The target is holo-[acyl-carrier-protein] synthase: MIVGLGTDIVEIERIEQKVPQAGDHEALAKCRLAKRVLTESEMAIFVASSKPGRYLAKRFAAKEAAAKALGTGIGRGVSFQHIEISNDANGAPQVNFSGGAAERLALLSGVRGHLSIADEKHYATATVILES

The starting design is a 90-residue minibinder: GRRVVEMRGPGGLKVRLEVDEEEGKIVLTQRAKDFSFRIDLSYSPEEIPVKVTYLMKPKTPEGERIAELFIKTLVDALKKYAISVIKANQ

Predicted starting complex, target first:
């Protein structure tokens, strides 16, 4: 049963403007936007990325979509830190909920999220469907 | 039974989802100023494959690219949901 649907789009350049250059690991680790949006494990990937701005844009869109699917958006007890994007053994993106996001998912009787991320030259888009 | 889910996205995007779990049918319609689209997905709770068709009506080349991205992620996520339902019935 579908209990939530969220989608979001972000202009990649707007994110890239706030992100230090690839390879500057110290500056990347101190990036204020990245620290707000990414979990600790995601931050490690971001710092090592050849395209850190695109990585962050995709995670930002994915977490915004997930929070919309929960019905709250980011806020009201749901933070970016409560939503983690990982990859399974086949490389497909997975969404995991903790803290306030997990509590909200439980209120919806949700048990899993289905995440899709796509990007092109200028935009990144994500969709999350919550299943009960 | 049939269910309707509505939500709003960025830039005044409106998404309407009609779900019939018994028939294994999902219809998603989206309307915005610069484009609209419809996605039809059907699946059998007992059998694969998942069948998907869509139609879009963009007003500009940029609107077309944006609509294609939304459709891509919506279709992929709906397919994942449909496959999860199919597997739960096996």
């Amino acid at each position: 049963m579908i209990v939530g649907l969220g989608t979001d789009i972000v202009e990649i350049e707007r994110i890239e403007q706030k992100v230090p250059q690839a390879g500057d690991h110290e500056a990347l680790a101190k990036c204020r936007l990245a620290k707000r949006v990414l979990t600790e494990s995601e931050m490690a990937i971001f710092v090592a990325s050849s395209k850190p701005g695109r990585y962050l844009a995709k995670r930002f869109a994915a977490k915004e979509a997930a929070a919309k699917a929960l019905g709250t958006g980011i806020g009201r007890g749901v933070s970016f830190q409560h939503i983690e994007i990982s990859n399974d053994a086949n490389g497909a993106p997975q969404v995991n909920f903790s803290g306030g996001a997990a509590e909200r998912l439980a209120l919806l009787s949700g048990v899993r999220g289905h995440l899709s991320i796509a990007d092109e030259k200028h935009y990144a888009t994500a969709t999350v469907i919550l299943e009960s | 039974g049939r269910r309707v889910v509505e939500m709003r996205g960025p830039g005044g995007l409106k998404v309407r989802l009609e779900v019939d779990e018994e028939e294994g049918k999902i219809v998603l319609t989206q309307r915005a100023k610069d484009f609209s689209f419809r996605i039809d997905l059907s699946y059998s709770p007992e059998e694969i494959p998942v069948k998907v068709t869509y139609l879009m009506k963009p007003k500009t080349p940029e609107g077309e690219r944006i609509a294609e991205l939304f459709i891509k992620t919506l279709v992929d996520a709906l397919k994942k949901y449909a496959i999860s339902v199919i597997k739960a019935n096996q």

The site is mostly a β-sheet face, running from the target's Ile9 and Tyr123, past Ala118, Thr125 and Thr127, to His114 and Glu131. The binder lays a helix across it, while its strands meet the target's N-terminal segment. All structures and outcomes here come from computer predictions of the interface, and none has been confirmed by experiment. Each trial makes swaps in the template, meaning the best design so far.

## Trial 1: Leu69 and Phe70

What does Leu69Gln/Phe70Met do in the binder's helix? It ranks far lower, and the template stays. Leu69 had rested against the target's Ala118, Asp119, Glu120 and Tyr123, and Phe70 against Thr7, Ile9 and Thr125. A polar amide and a flexible chain may cover this patch poorly, but the variant cannot be placed reliably, so its contacts are unknown.

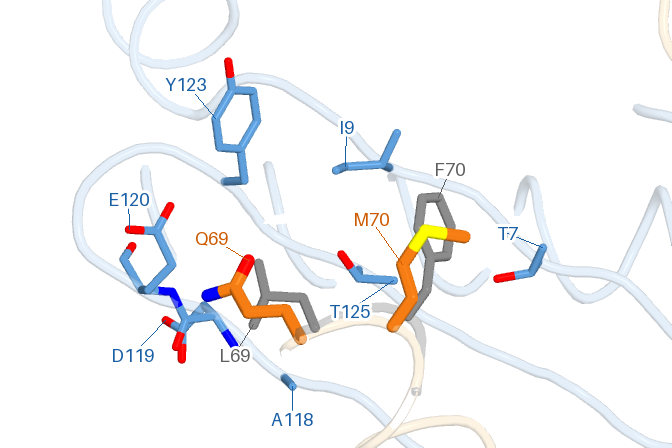
Leu69Gln/Phe70Met is overlaid on the earlier pose near target Ile9, Ala118 and Tyr123, with old side chains gray, new ones orange and target residues blue. The close-ups each come from a single predicted structure, whose polar contacts are dashed; a bond that most other predictions lack is treated as absent in the text.

## Trial 2: Thr73 and Tyr81

How does Thr73Phe/Tyr81Glu fare, farther along the helix? The pair is predicted to be very harmful. Thr73 had nestled among target residues 116–118, Thr125 and Ala126, hydrogen-bonding to Thr127, while Tyr81 covered the target's Met1, Ile2, His114, Ile129 and Glu131. No dependable pose emerges, though phenylalanine could crowd the sheet and glutamate could repel Glu131.

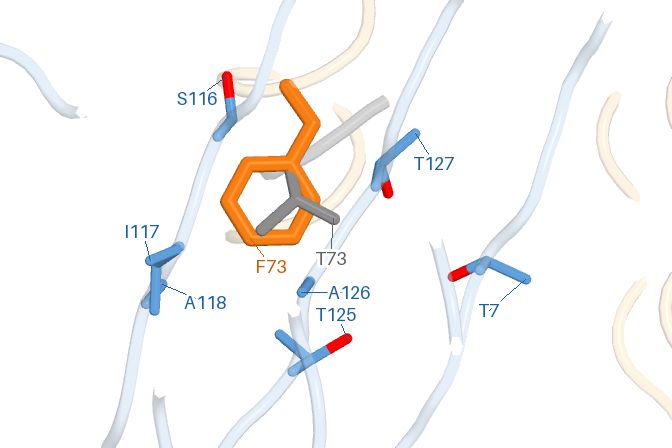
Thr73Phe is shown with target Ser116, Ala118, Thr125 and Thr127.

## Trial 3: Gly9 and Leu13

What comes of Gly9Ala/Leu13Met, in the binder's first two strands? It ranks higher and becomes the template. Gly9 had only grazed the target's Lys68, and Leu13 its Thr7, and neither replacement keeps a lasting contact. The contacts do not explain the gain, although alanine, being less flexible than glycine, might steady the strand.

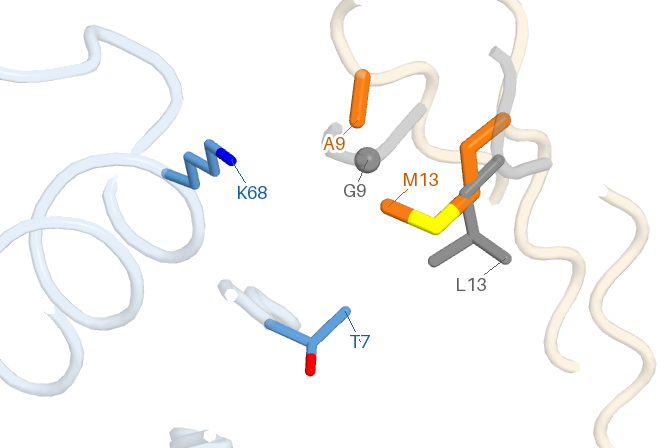
Gly9Ala/Leu13Met appears beside target Thr7 and Lys68.

## Trial 4: Leu17 and Glu62

Does Leu17Ile/Glu62Arg, reshaping a strand residue and reversing a helix charge, help or hurt? It is inferior by the score and is dropped. Ile17 touches the target's Ile2 and Leu5 as leucine did, but Arg62 loses glutamate's hydrogen bond to target Tyr123 and only brushes Ile9. The binder's Arg3 also loses its bond to the backbone of target Ile2. Either swap could be responsible.

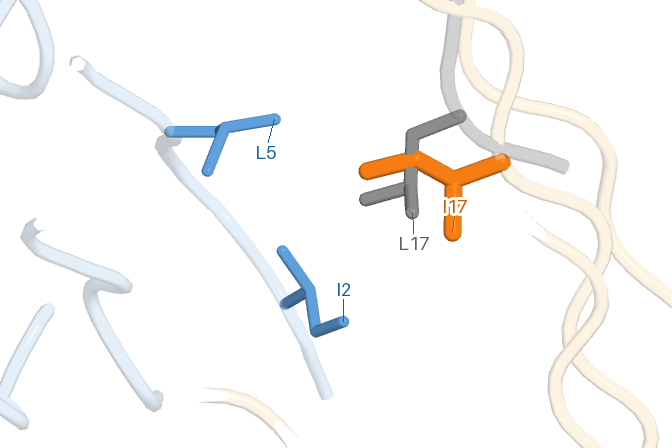
Leu17Ile is drawn with target Ile2 and Leu5.

## Trial 5: Val15 and Thr73

What if leucine enters both the second strand and the helix, as Val15Leu/Thr73Leu? This variant is expected to be a much weaker binder. Leu15 meets target Leu5 more fully than valine did, but Leu73 cannot hydrogen-bond to target Thr127, and the binder's Ile66 comes away from target Ile9 and Tyr123. As with phenylalanine, extra bulk at 73 may unseat the helix.

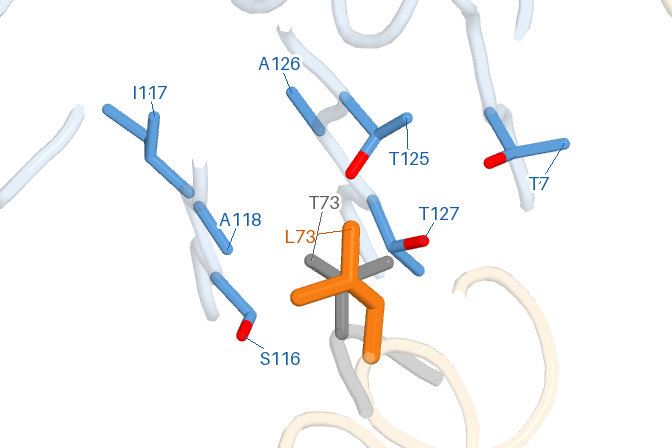
Thr73Leu is seen among target Ser116, Ala118, Thr125 and Thr127.

## Trial 6: Leu17 and Phe70

How does the interface respond to the added polar groups of Leu17Gln/Phe70Tyr? The design ranks far lower. Gln17 trades leucine's nonpolar contacts with target Ile2 and Leu5 for hydrogen bonds to the target backbone at Leu5, Lys68 and Ala69. Tyr70 keeps target Thr7 and Ile9 but exchanges Thr125 for Asp8. The binder's Arg3 changes partners too, suggesting that the strands shift and that the new bonds do not repay the lost packing.

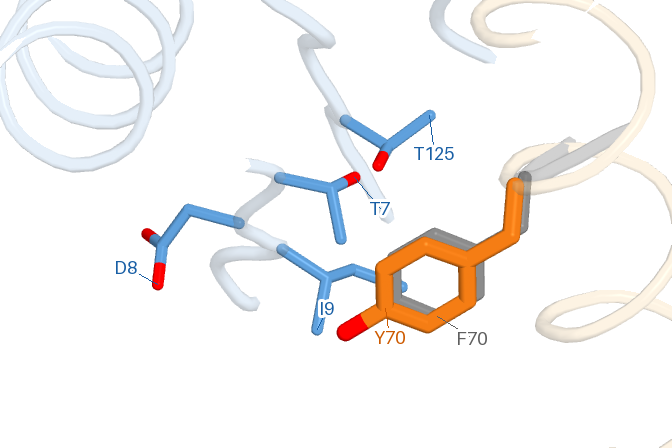
Phe70Tyr is shown with target Thr7, Asp8, Ile9 and Thr125.

## Trial 7: Glu62 and Ser84

What do rings toward both ends of the helix bring, in Glu62Tyr/Ser84His? They are predicted to be harmful together. His84 keeps serine's hydrogen bond to target Glu131 and also reaches Arg112 and His114. Tyr62, however, leans on target Tyr123 without the former hydrogen bond, while the binder's Leu17 and Phe70 lose target Leu5 and Thr125, respectively. Gains at the rim apparently fail to offset these losses.

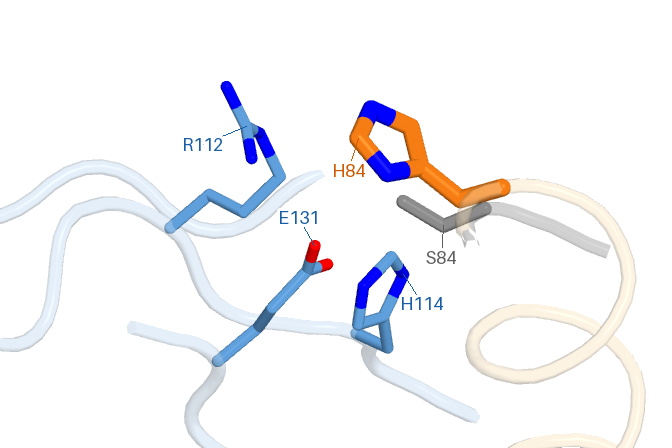
Ser84His appears with target Arg112, His114 and Glu131.

## Trial 8: Glu21 and Lys72

Where does removing a loop charge and a helix charge, with Glu21Leu/Lys72Ala, leave the design? It is far inferior by the score. Binder residue 21 moves from target Met1 to Val3, and Ala72 gives up lysine's contact with target Ala118, merely skimming Ser116. The binder's Arg3 and Leu17 also lose packing at the target's N-terminus, so a disturbed fit there may contribute.

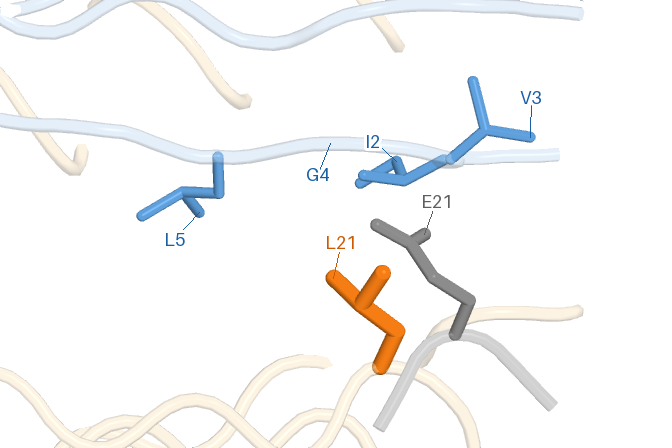
Glu21Leu is drawn near target Ile2, Val3, Gly4 and Leu5, with the old binder overlaid on the new pose.

## Trial 9: Arg3 and Tyr81

What follows from Arg3Leu/Tyr81Met, in the first strand and late in the helix? A much weaker binder is expected. Arg3 had lain against target Met1 and hydrogen-bonded to the backbone of Ile2, whereas Leu3 hardly reaches either. Met81 retains target Ile2, His114 and Ile129, but loses Glu131 and Met1, including the bond to Met1's backbone. Together, the swaps seem to loosen the hold on the target's N-terminus.

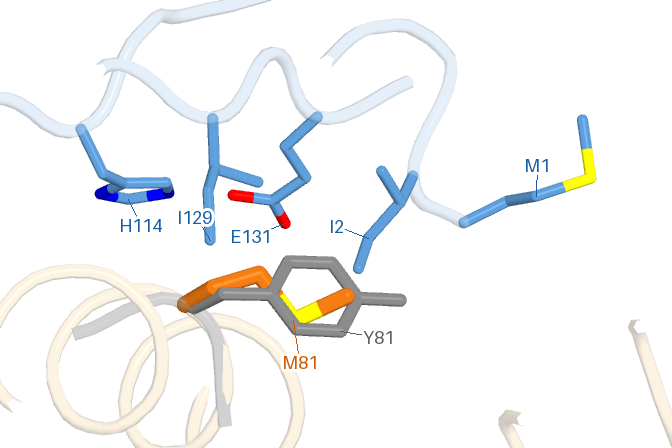
Tyr81Met is shown among target Met1, Ile2, His114, Ile129 and Glu131.

## Trial 10: Ala77 and Lys80

How do the larger helix side chains of Ala77Phe/Lys80Arg perform? They rank far lower. Ala77 had fitted against the target's Thr127 and Ile129, while Phe77 leaves Thr127 and spreads onto His114, Leu115 and Ser116. Arg80 loses lysine's contact with target His114 and its bond to the Leu115 backbone. The ring plausibly takes the space that lysine used.

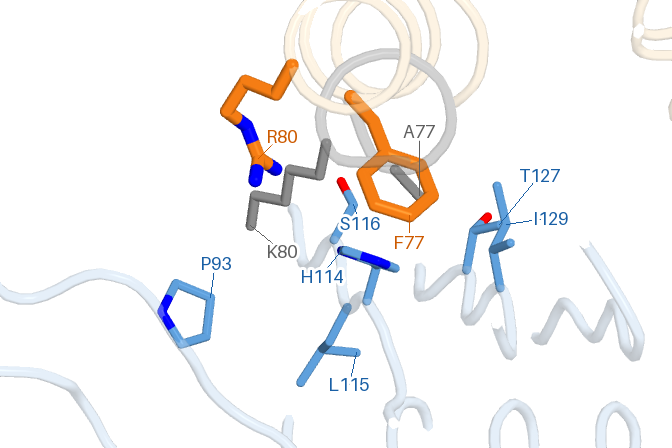
Ala77Phe/Lys80Arg is seen with target His114, Leu115, Ser116, Thr127 and Ile129.

## Trial 11: Pro10 and Met56

What is the effect of Pro10Ser/Met56Arg, in the first and fifth strands? The pair is predicted to be helpful and joins the template. Ser10 lightly touches target Lys68, as proline did, and now Asp8, while residue 56 has no lasting target contact in either form. Elsewhere, the binder's Val15 gains target Leu5, its Glu21 bonds to the backbone of target Met1, and its Arg65 reaches target Glu120. The benefit may therefore be indirect, and neither swap can claim it alone.

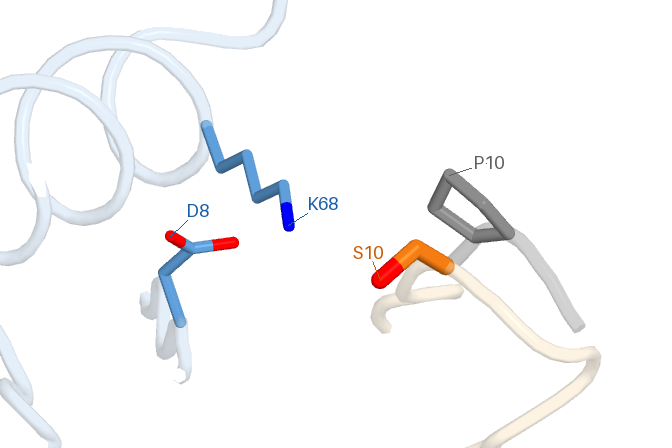
Pro10Ser appears beside target Asp8 and Lys68.

## Trial 12: Ile66 and Thr73

What happens when Ile66Tyr/Thr73His puts two aromatic rings on the helix? The result is far inferior by the score. Tyr66 keeps the target's Ile9 and Tyr123 and adds a hydrogen bond to the latter. His73 retains only target Ala118 and Thr125, losing the bond to Thr127. Phenylalanine, leucine and histidine at 73 have all accompanied steep drops, which suggests a tight space, though none was tried alone.

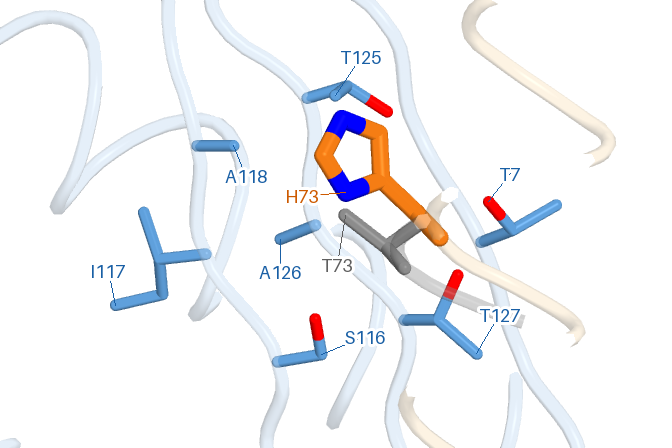
Thr73His is drawn with target Ser116, Ala118, Thr125 and Thr127.

## Trial 13: Arg3 and Tyr81

How does Arg3Tyr/Tyr81Ile compare with the template? It ranks about level and is not adopted. Tyr3 preserves arginine's contact with target Met1 and its bond to the Ile2 backbone, and also lies against Ile2. Ile81 loses target Met1 and Ile129 but keeps Ile2, His114 and Glu131. Set beside Arg3Leu/Tyr81Met, this suggests that Tyr81 can give way to a nonpolar residue if position 3 still holds the target's N-terminus.

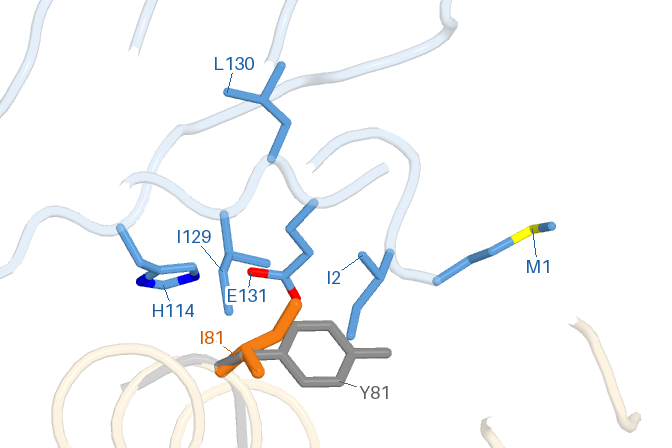
Tyr81Ile is shown among target Met1, Ile2, His114, Ile129 and Glu131.

## Trial 14: Glu62 and Ile71

What does a more positive helix, through Glu62Arg/Ile71Lys, do to the design? The change is predicted to be harmless but no help, so the template stays. Arg62 both touches and hydrogen-bonds to target Tyr123, as glutamate did, which is reasonable because a tyrosine hydroxyl can donate or accept. Neither side chain at binder position 71 engages the target consistently.

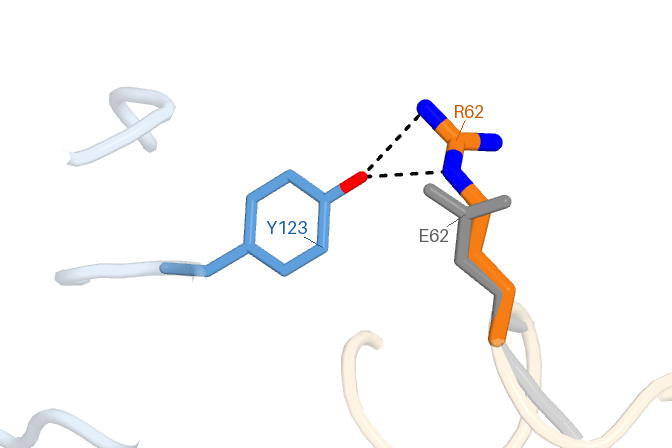
Glu62Arg appears next to target Tyr123.

## Trial 15: Val27 and Glu62

And if that arginine comes with a third-strand swap, as Val27Leu/Glu62Arg? The score is essentially unchanged, and so is the template. Binder residue 27 makes no persistent target contact before or after, and Arg62 again keeps the bond to target Tyr123. That bond was missing in the lower-ranking Leu17Ile/Glu62Arg, made on an earlier template, so it may matter more than the charge.

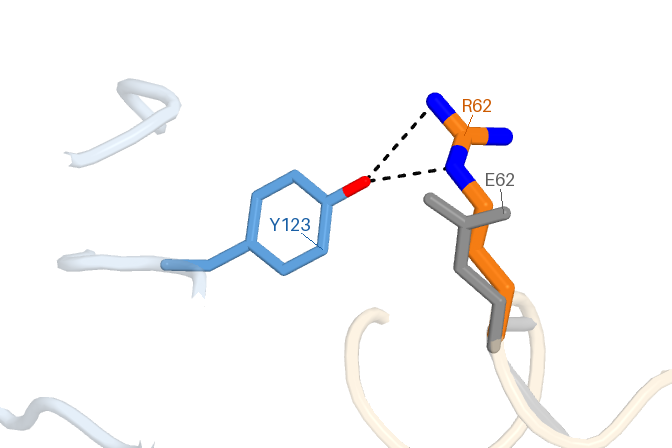
Glu62Arg is drawn with target Tyr123.

## Trial 16: Val4 and Ser42

Does Val4Ile/Ser42Val, in the first and fourth strands, alter the ranking? It ranks about the same and is left out. Neither position has a stable contact with the target, with old or new side chains. The binder's Glu21 loses its bond to target Met1, as in the three preceding trials, so that bond appears dispensable.

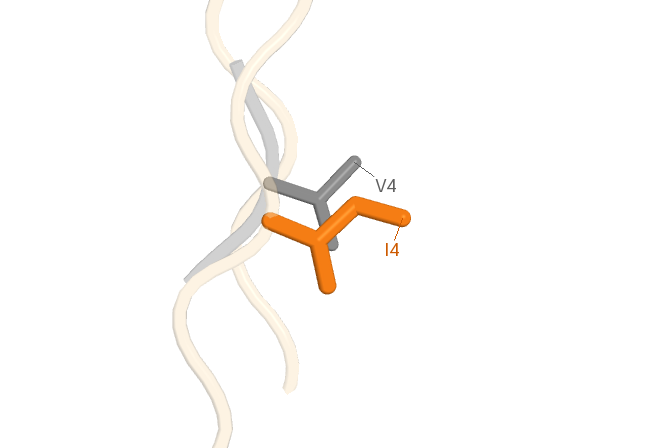
Val4Ile is shown with no target residue near enough to draw.

## What the target wants

The best design comes from trial 11, carries Gly9Ala/Pro10Ser/Leu13Met/Met56Arg, and ranks higher than the start with a confidently predicted interface: GRRVVEMRASGGMKVRLEVDEEEGKIVLTQRAKDFSFRIDLSYSPEEIPVKVTYLRKPKTPEGERIAELFIKTLVDALKKYAISVIKANQ

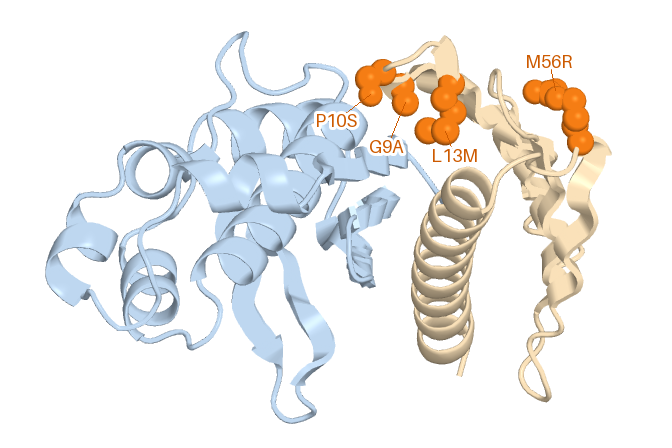
The whole final complex shows the target in pale blue, the binder in pale orange and the side chains that differ from the start as orange spheres.

Because the swaps came in pairs, lessons about single positions are inferences. The predictions favor a helix seated closely on the target's sheet, with nonpolar Ile66, Leu69 and Phe70 covering the patch around target Ile9 and Tyr123. They favor small residues at the helix's center, with Thr73 hydrogen-bonding to target Thr127 and Ala77 facing target Ile129. Alongside, the binder's long Lys72 and Lys80 reach target Ala118 and His114.

At the edges, the favored designs hydrogen-bond to target Tyr123 through glutamate or arginine at 62, and hold the target's N-terminus through arginine or tyrosine at 3, supported by the binder's Leu17 and Tyr81. Isoleucine at 81 is tolerated in the company of Tyr3.

The predictions argue against bulk at binder positions 73 and 77, added polarity at 17, 69 and 70, and giving up the backbone bonds from 3 and 81 together. The predicted gains come from strand swaps that scarcely touch the target and leave the helix's sequence intact.